User: The target is a bacterial CHY-type domain-containing protein: MEKVYGFLVDNQGRCQHYHTDLDIIANRCQICNKLYSCFKCHDENELHSFEGFDFNSNKLSVMCCVCGQEFSYKIYSELTNCPSCKSAFNPRCKLHKNIYTKATN
The starting binder is an antibody Fv: VH: EVQLVESGGGLVQPGGSLRLSCAASGFTISNYGIHWVRQAPGKGLEWVASILLRGGVIYYADSVKGRFTISADTSKNTAYLQMNSLRAEDTAVYYCARLNKTLLGTWDYWGQGTLVTVSS VL: DIQMTQSPSSLSASVGDRVTITCRASQSIAIVLAWYQQKPGKAPKLLIYSASSLQSGVPSRFSGSRSGTDFTLTISSLQPEDFATYYCQQPAKLPQTFGQGTKVEIK

Predicted starting complex, target first:
Amino acid sequence: MEKVYGFLVDNQGRCQHYHTDLDIIANRCQICNKLYSCFKCHDENELHSFEGFDFNSNKLSVMCCVCGQEFSYKIYSELTNCPSCKSAFNPRCKLHKNIYTKATN
Amino acid sequence: EVQLVESGGGLVQPGGSLRLSCAASGFTISNYGIHWVRQAPGKGLEWVASILLRGGVIYYADSVKGRFTISADTSKNTAYLQMNSLRAEDTAVYYCARLNKTLLGTWDYWGQGTLVTVSS
Amino acid sequence: DIQMTQSPSSLSASVGDRVTITCRASQSIAIVLAWYQQKPGKAPKLLIYSASSLQSGVPSRFSGSRSGTDFTLTISSLQPEDFATYYCQQPAKLPQTFGQGTKVEIK
């Protein structure tokens, strides 16, 4: 399973900012190529702001921290749970689409 | 080289029990996941049970909850389905299938199946 | 539960025909859709995963496509060995569900 960065409170991607039972995903920054538990953890630990991939990119930019399954953000945005381990995602995390992805041009 | 071989099917009376085995070769069972799925004669496919995450997460279809138990023995590279309180509607060919995480949880390999007949 | 509505239930076609089978999911499953072929007395065999990706060893005459929650399996030129029943499956969300199957008979 790929390393997850941030101020983690467990081994399933929960951090000091977001730690409900459903907060199990990590997002990849395009600049540093690291998976972070949340954008706040990223911006507090890096010298650049979090930059996501284009929403329609097929890059693997989201990971389920329960089982290590990776997705493009577009695939993740259409799912309510991990297709591999069946763990439910936090539906409120998808409200951060504009933080974790960017529009093309 | 990937193979799944089911065994343990047979004829049993209603209320009886059977234990099915799914012997895996060509891969380590705990690194994937195993589903049991059944097909009644002349009918479609129905998911029954799953054992995931090195045996740490288990799911059952509502139709079998409380009656069936899925387990695995990693030393034998084998998954099991203990079927209790069997009913006529449990009559089916039972297959095991491998979950492949790199294929978004797709079931990429299936065993040949083992027939369970529940009849008086 | 996600219902997988598959059509047609059966069809008859000649060798060389183009065959199209459709499957509709009752809610979004992204591209998490598989197609299986099952011959009488045999286990299902994976043809297409992730809606449109061809499994290794499967002939290129098989293809899959997606439009929203509508999925299509196409056999571009039917061969005698393609007589079988075809199933779609969503392995995305519990309970994992299958379409009812499409029996393809060769004339």
């Amino acid at each position: 399973m790929e390393k997850v960065y941030g101020f983690l409170v467990d081994n399933q991607g929960r951090c000091q900012h977001y730690h409900t039972d459903l907060d199990i995903i990590a997002n990849r920054c395009q600049i540093c190529n690291k998976l972070y538990s949340c954008f706040k953890c990223h911006d507090e630990n890096e010298l650049h702001s979090f930059e996501g991939f284009d929403f329609n990119s097929n890059k693997l930019s989201v990971m389920c921290c329960v089982c290590g399954q990776e997705f493009s953000y577009k695939i993740y945005s259409e799912l309510t749970n991990c297709p591999s381990c069946k763990s439910a995602f936090n539906p409120r995390c998808k409200l951060h689409k504009n933080i974790y992805t960017k529009a093309t041009n | 080289e990937v193979q799944l071989v089911e065994s343990g099917g047979g004829l049993v009376q209603p209320g009886g029990s059977l234990r099915l085995s799914c012997a895996a070769s060509g891969f380590t069972i705990s690194n994937y996941g195993i589903h049991w799925v059944r097909q009644a004669p002349g009918k479609g496919l129905e998911w029954v049970a799953s054992i995931l995450l090195r045996g740490g997460v288990i799911y059952y279809a509502d139709s079998v909850k409380g009656r069936f138990t899925i387990s695995a023995d990693t030393s034998k590279n084998t998954a099991y389905l203990q079927m209790n309180s069997l009913r006529a509607e449990d009559t089916a060919v039972y297959y095991c299938a491998r979950l492949n995480k790199t294929l978004l949880g797709t079931w990429d390999y299936w065993g040949q199946g083992t027939l369970v007949t529940v009849s008086s | 539960d996600i219902q997988m509505t598959q059509s047609p239930s059966s069809l008859s076609a000649s060798v060389g025909d183009r065959v199209t089978i459709t499957c509709r999911a009752s809610q979004s499953i992204a591209i998490v859709l598989a197609w299986y072929q099952q011959k009488p007395g045999k286990a299902p065999k994976l043809l297409i995963y992730s809606a449109s990706s061809l499994q290794s060893g499967v002939p290129s005459r098989f293809s899959g496509s997606r439009s929203g929650t509508d999925f299509t399996l196409t056999i571009s030129s039917l061969q005698p060995e393609d007589f079988a029943t075809y199933y779609c499956q969503q392995p995305a969300k519990l309970p994992q569900t299958f379409g009812q199957g499409t029996k393809v008979e060769i004339k």
Where do they meet?

Reply: Mostly on target loops, around V66, C67 and L79 through K86, with strand residues Q69 and F71 and helical residues I75 and E78 alongside. H: and L: mark the binder's heavy and light chains, target residues have no prefix, and numbering is sequential along each chain. All structures and binding changes here are computed, not measured. The baseline is the best design so far, initially the starting Fv.

User: Does L:S28Y make this binder stickier to the target?

Reply: No, it is predicted to be far less sticky. L:S28, in CDR-L1, hydrogen-bonds to E78, and with tyrosine there the complex has no reliable pose. Tyrosine also has a hydroxyl, but on the far end of a large ring, so this spot may need a short side chain.

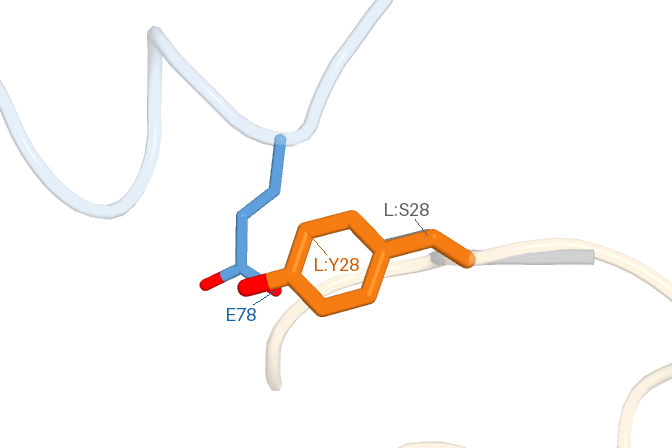
L:S28Y beside E78, overlaid on the baseline pose, with the old side chain gray, the new one orange and the target blue. These views use one predicted model apiece and draw its polar contacts as dashes; only those that persist from model to model count as bonds in the text.

User: Does H:G105P make it a better binder?

Reply: No, a much worse one in the prediction. H:G105, in CDR-H3, only grazes Q69, P83 and S84, and the mutant's position on the target is uncertain. Proline restricts the backbone, which the loop may not accommodate in its present surroundings, but such faint contacts don't explain the loss.

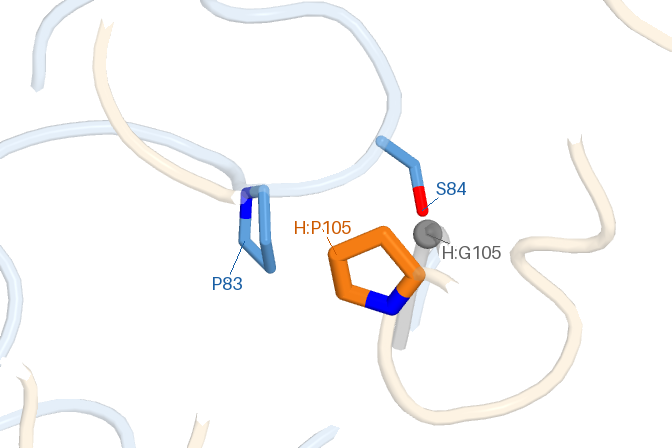
H:G105P near P83 and S84, overlaid on the baseline pose.

User: Does the L:L94K mutant lose or gain affinity relative to the baseline?

Reply: It loses a great deal of predicted affinity. L:L94, in CDR-L3, rests against K86, and no dependable pose emerges once it is lysine. Leucine's compact, nonpolar shape probably suits the hydrocarbon stem of K86. Lysine gives up that fit and may add repulsion.

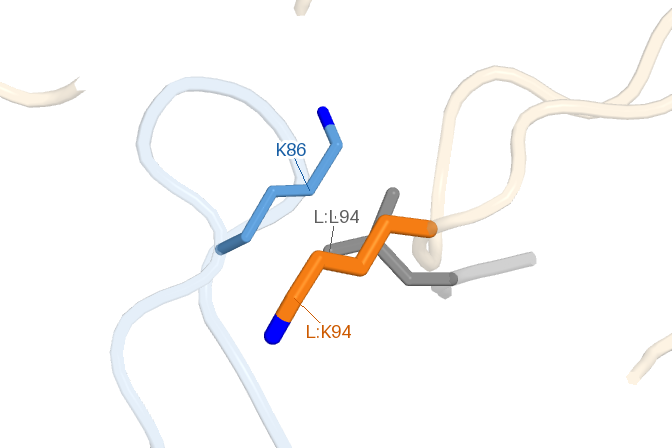
L:L94K with target K86.

User: After H:L53H, how well does it bind?

Reply: About as well as before, by the prediction. In CDR-H2, H:L53 lies against C67 and C85. Histidine keeps C67, loses C85 and hydrogen-bonds to the V66 backbone. This looks like an even trade of nonpolar contact for a polar one, and the baseline keeps leucine.

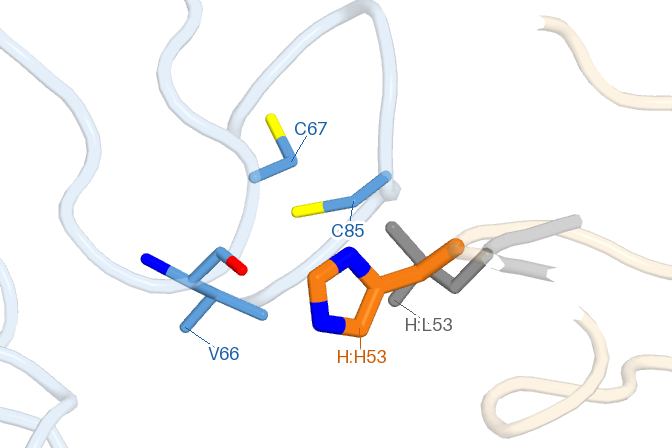
H:L53H among V66, C67 and C85.

User: Does H:L52F/L:V32D/L:L94F bind less well than the baseline?

Reply: Yes, it is expected to bind less well. H:L52 meets C85, L:V32 meets P83 and L:L94 meets K86, whereas the mutant has no convincing placement. Two leucines become bulkier rings, and a charge replaces the valine facing a nonpolar proline. Any of these could be responsible.

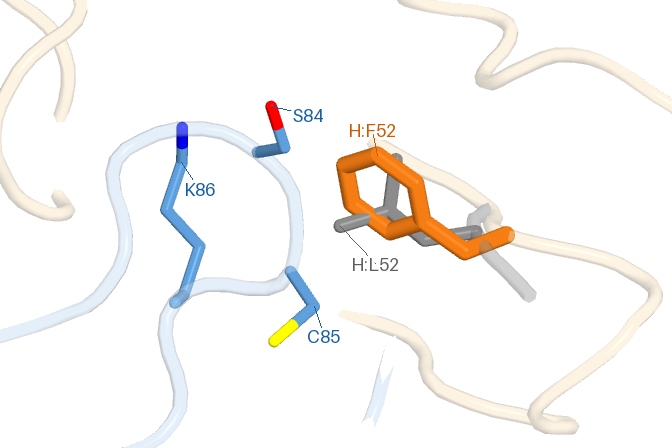
H:L52F near S84, C85 and K86, overlaid on the baseline pose.

User: Does H:V57F/H:T102G/L:Q96D make the binder stickier?

Reply: Yes, stickier in the model, and it becomes the baseline. In CDR-L3, L:Q96 simply leans on K86, while aspartate forms a salt bridge with it. In CDR-H2, H:V57 has no lasting target contact, but phenylalanine reaches V66. H:102 makes none as either threonine or glycine. Elsewhere, L:V32 picks up L79, and L:A92 loses its backbone hydrogen bond to N81. The charge pair and the new nonpolar contact are both plausible contributors, though their shares can't be separated.

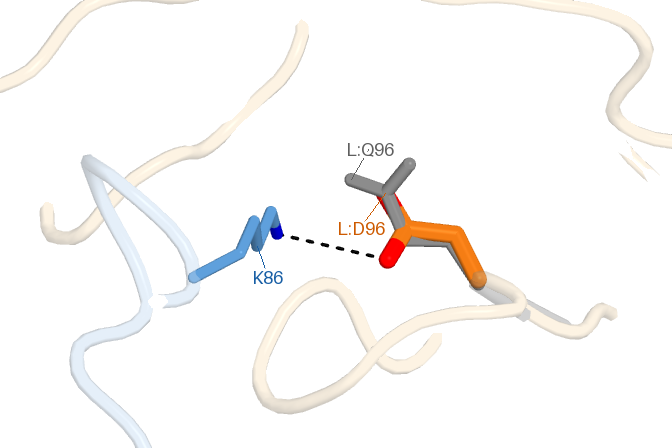
L:Q96D with target K86.

User: Does H:L99D make it a better binder?

Reply: Yes, the prediction says it does, so the change is carried forward. In this baseline H:L99, in CDR-H3, only brushes P83, S84 and K86. Aspartate makes no persistent contact, and H:K101 stops resting against Q69 and S84, so the contacts don't account for the gain. A negative charge in the neighborhood of K86 might help at a distance.

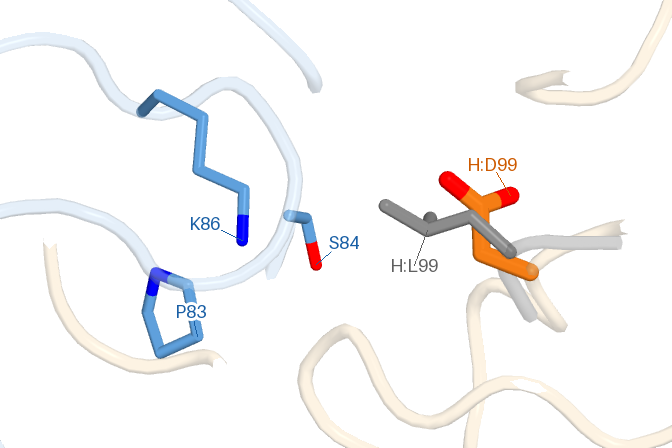
H:L99D near P83, S84 and K86.

User: Does H:Y32S/L:P91L lose or gain affinity?

Reply: It gains predicted affinity and is the new baseline. H:32, in CDR-H1, has no regular target contact before or after. L:91, in CDR-L3, hydrogen-bonds to K86 through its backbone as both proline and leucine. The differences lie elsewhere: H:F57 now also meets C85, while L:A30 loses I75 and L:V32 loses L79. The loops may settle a little differently, but neither change can be credited alone.

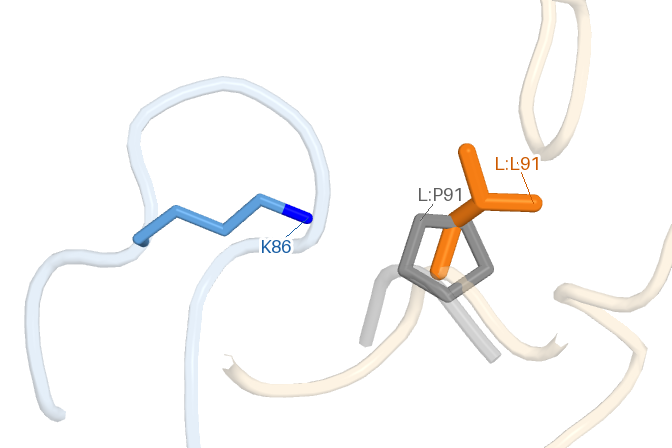
L:P91L with target K86.

User: After L:A30V/L:L94E, how well does it bind?

Reply: Far less well than before, according to the model. L:A30, in CDR-L1, sits against E78 and L79, and L:L94 against K86, but the mutant finds no trustworthy pose. Glutamate might seem a natural partner for K86, yet mutants with either charge at L:94 fare badly, which suggests that leucine's fit matters more than charge. The extra bulk at L:30 could also be to blame.

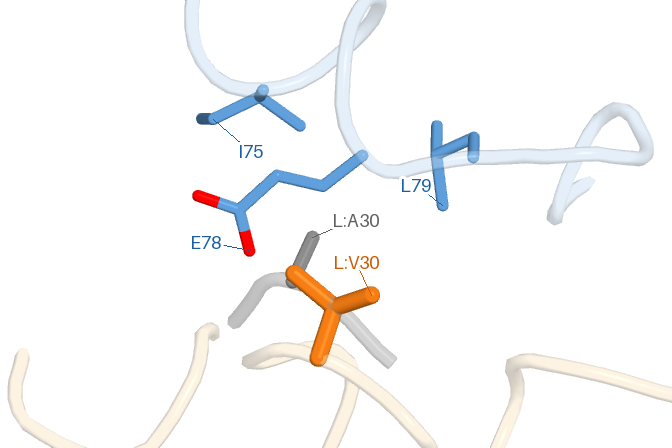
L:A30V beside I75, E78 and L79.

User: Does H:F57W/L:S28K/L:V32W bind less well than the baseline?

Reply: Yes, its computed binding is much weaker. In the baseline, H:F57 covers V66 and C85, L:S28 hydrogen-bonds to the E78 backbone, and L:V32 touches P83. How the mutant sits is unresolved. All three side chains grow, so crowding is a reasonable guess, and any attraction between the new lysine and E78 is not enough to rescue the combination.

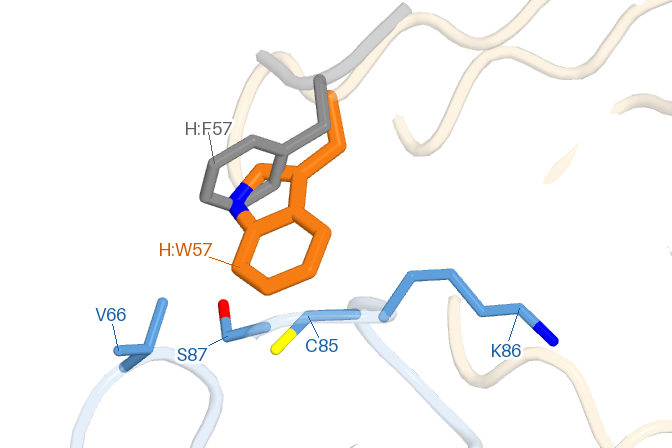
H:F57W near V66, C85, K86 and S87, overlaid on the baseline pose.

User: Does L:A30L/L:I31V make the binder stickier?

Reply: No, the model makes it far less sticky. These CDR-L1 neighbors face the target's helix and the loop after it, L:A30 at E78 and L79, and L:I31 at I75. The mutant has no clear pose. Both positions stay nonpolar, so size is the likelier issue: leucine may be too large, valine may fall short of I75, or both.

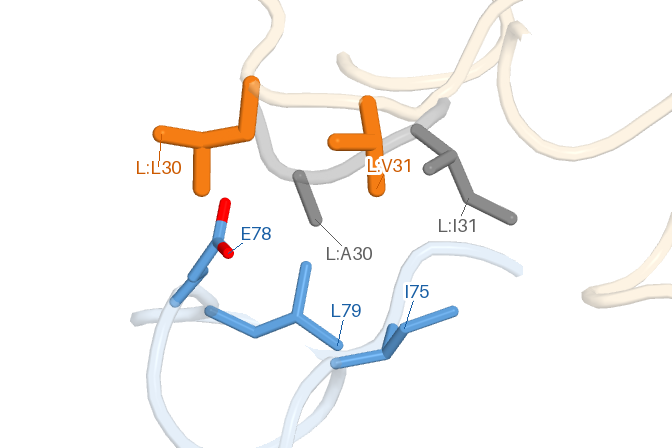
L:A30L/L:I31V beside I75, E78 and L79.

User: Does H:L52F/L:A92M/L:L94Y make it a better binder?

Reply: No, it is predicted to be a far worse one. H:L52 contacts C85, L:L94 contacts K86, and L:A92 skims L79, N81, C82 and P83. With three larger residues, the complex can't be placed with any certainty. There may be little spare room along this target loop. This is another unfavorable mutant lacking L:L94, although it doesn't isolate that position.

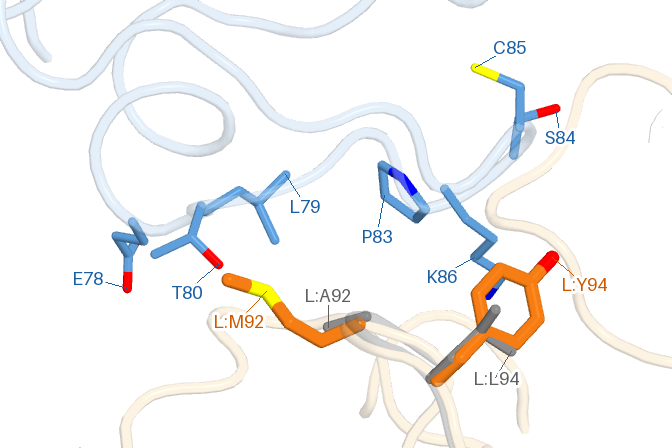
L:A92M/L:L94Y near E78, L79, T80 and P83 through K86, overlaid on the baseline pose.

User: Does H:R54Y/L:A30V/L:L91R lose or gain affinity?

Reply: It loses heavily in predicted affinity, despite making new contacts. H:R54, in CDR-H2, has no consistent partner, whereas tyrosine lies against C67, S84 and C85 and hydrogen-bonds to the S84 backbone. H:K101 also gains contact with C67 and a backbone hydrogen bond to Q69.

On the light chain, L:V30 keeps alanine's contacts with E78 and L79. L:R91 keeps the backbone bond to K86 but brings a positive charge close to that lysine. L:S28 loses its bond to the E78 backbone, and L:K93 loses N81. Repulsion at K86 and a loosened light chain plausibly outweigh the additions, though no single change is shown to be the cause.

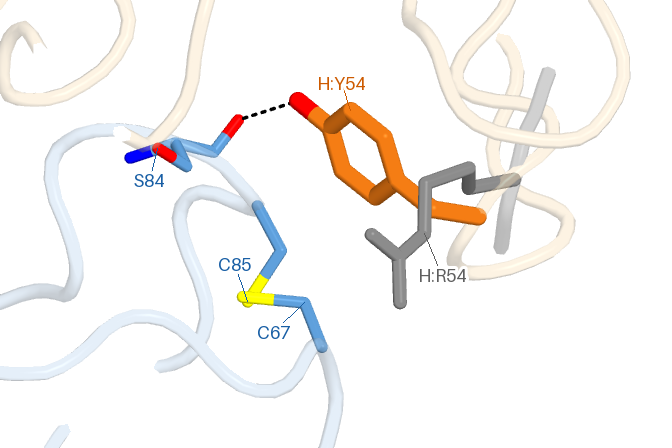
H:R54Y with C67, S84 and C85.

User: After H:G105P on the current baseline, how well does it bind?

Reply: Better than before in the prediction, and this mutant becomes the baseline. H:G105 has no sustained target contact here, while proline settles against P83, and H:L103 gains a backbone hydrogen bond to Q69. The same change is strongly unfavorable in the starting design. The intervening changes, including H:L99D and H:T102G in the same loop, may let CDR-H3 take a shape that proline suits.

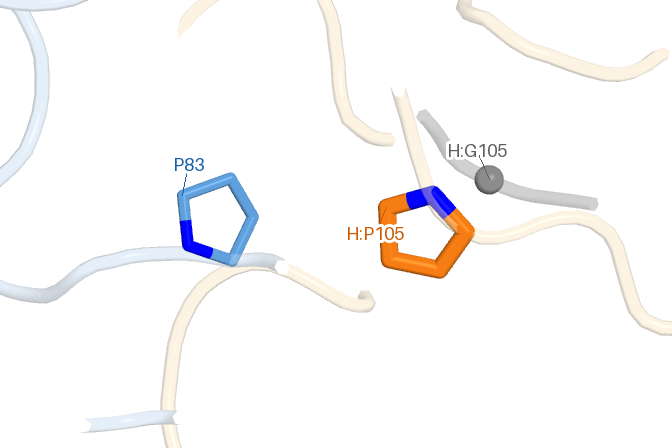
H:G105P with target P83.

User: Does L:S53N bind less well than the baseline?

Reply: No, it is expected to bind about as well. Neither serine nor asparagine at this CDR-L2 position engages the target, so a swap between small polar residues presumably has little to affect. Serine stays.

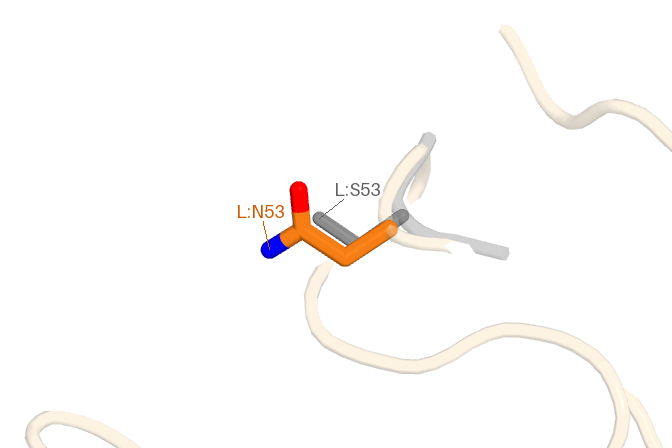
L:S53N, with no target residue near enough to draw.

User: Which design is best overall?

Reply: The one carrying H:Y32S/H:V57F/H:L99D/H:T102G/H:G105P/L:P91L/L:Q96D, which has a well-defined modelled interface and is predicted to bind far better than the start: VH: EVQLVESGGGLVQPGGSLRLSCAASGFTISNSGIHWVRQAPGKGLEWVASILLRGGFIYYADSVKGRFTISADTSKNTAYLQMNSLRAEDTAVYYCARDNKGLLPTWDYWGQGTLVTVSS VL: DIQMTQSPSSLSASVGDRVTITCRASQSIAIVLAWYQQKPGKAPKLLIYSASSLQSGVPSRFSGSRSGTDFTLTISSLQPEDFATYYCQQLAKLPDTFGQGTKVEIK

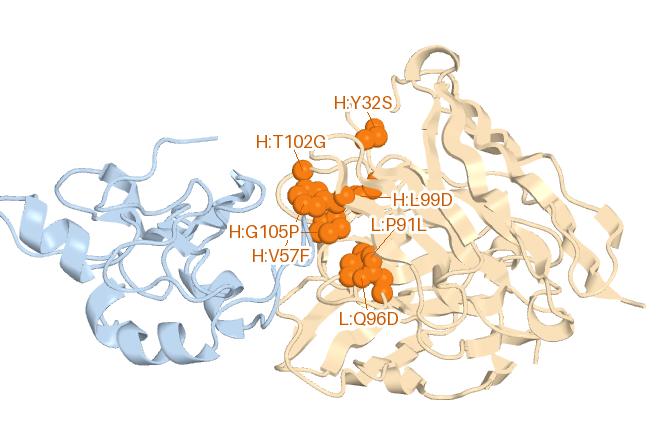
The final complex, with the target pale blue, the binder pale orange and the side chains that differ from the start as orange spheres.

User: What does this target want from a binder?

Reply: The predictions favor surrounding K86 with an acid at L:96, a leucine at L:94 and a backbone hydrogen bond from L:91. They favor nonpolar cover nearby: H:F57 over V66 and C85, L:V32 at P83, and H:P105 there too once the other changes are in place. H:Y59 bonds to the C85 backbone, H:L103 meets L60 and bonds to Q69 through its own backbone, H:L104 meets F71, and L:K93 meets N81.

Around the helix, they favor keeping small L:S28 and L:A30 at E78, nonpolar L:I31 at I75, and the salt bridge from framework residue L:R66 to E78. H:53 accepts leucine or histidine, and L:53 serine or asparagine.

They disfavor added bulk at L:28, L:30 and L:32, replacing L:L94, and positive charge beside K86, though much of that evidence comes from combined changes. Extra contacts alone don't ensure better predicted binding, and a change that is unfavorable in one baseline can be favored in another.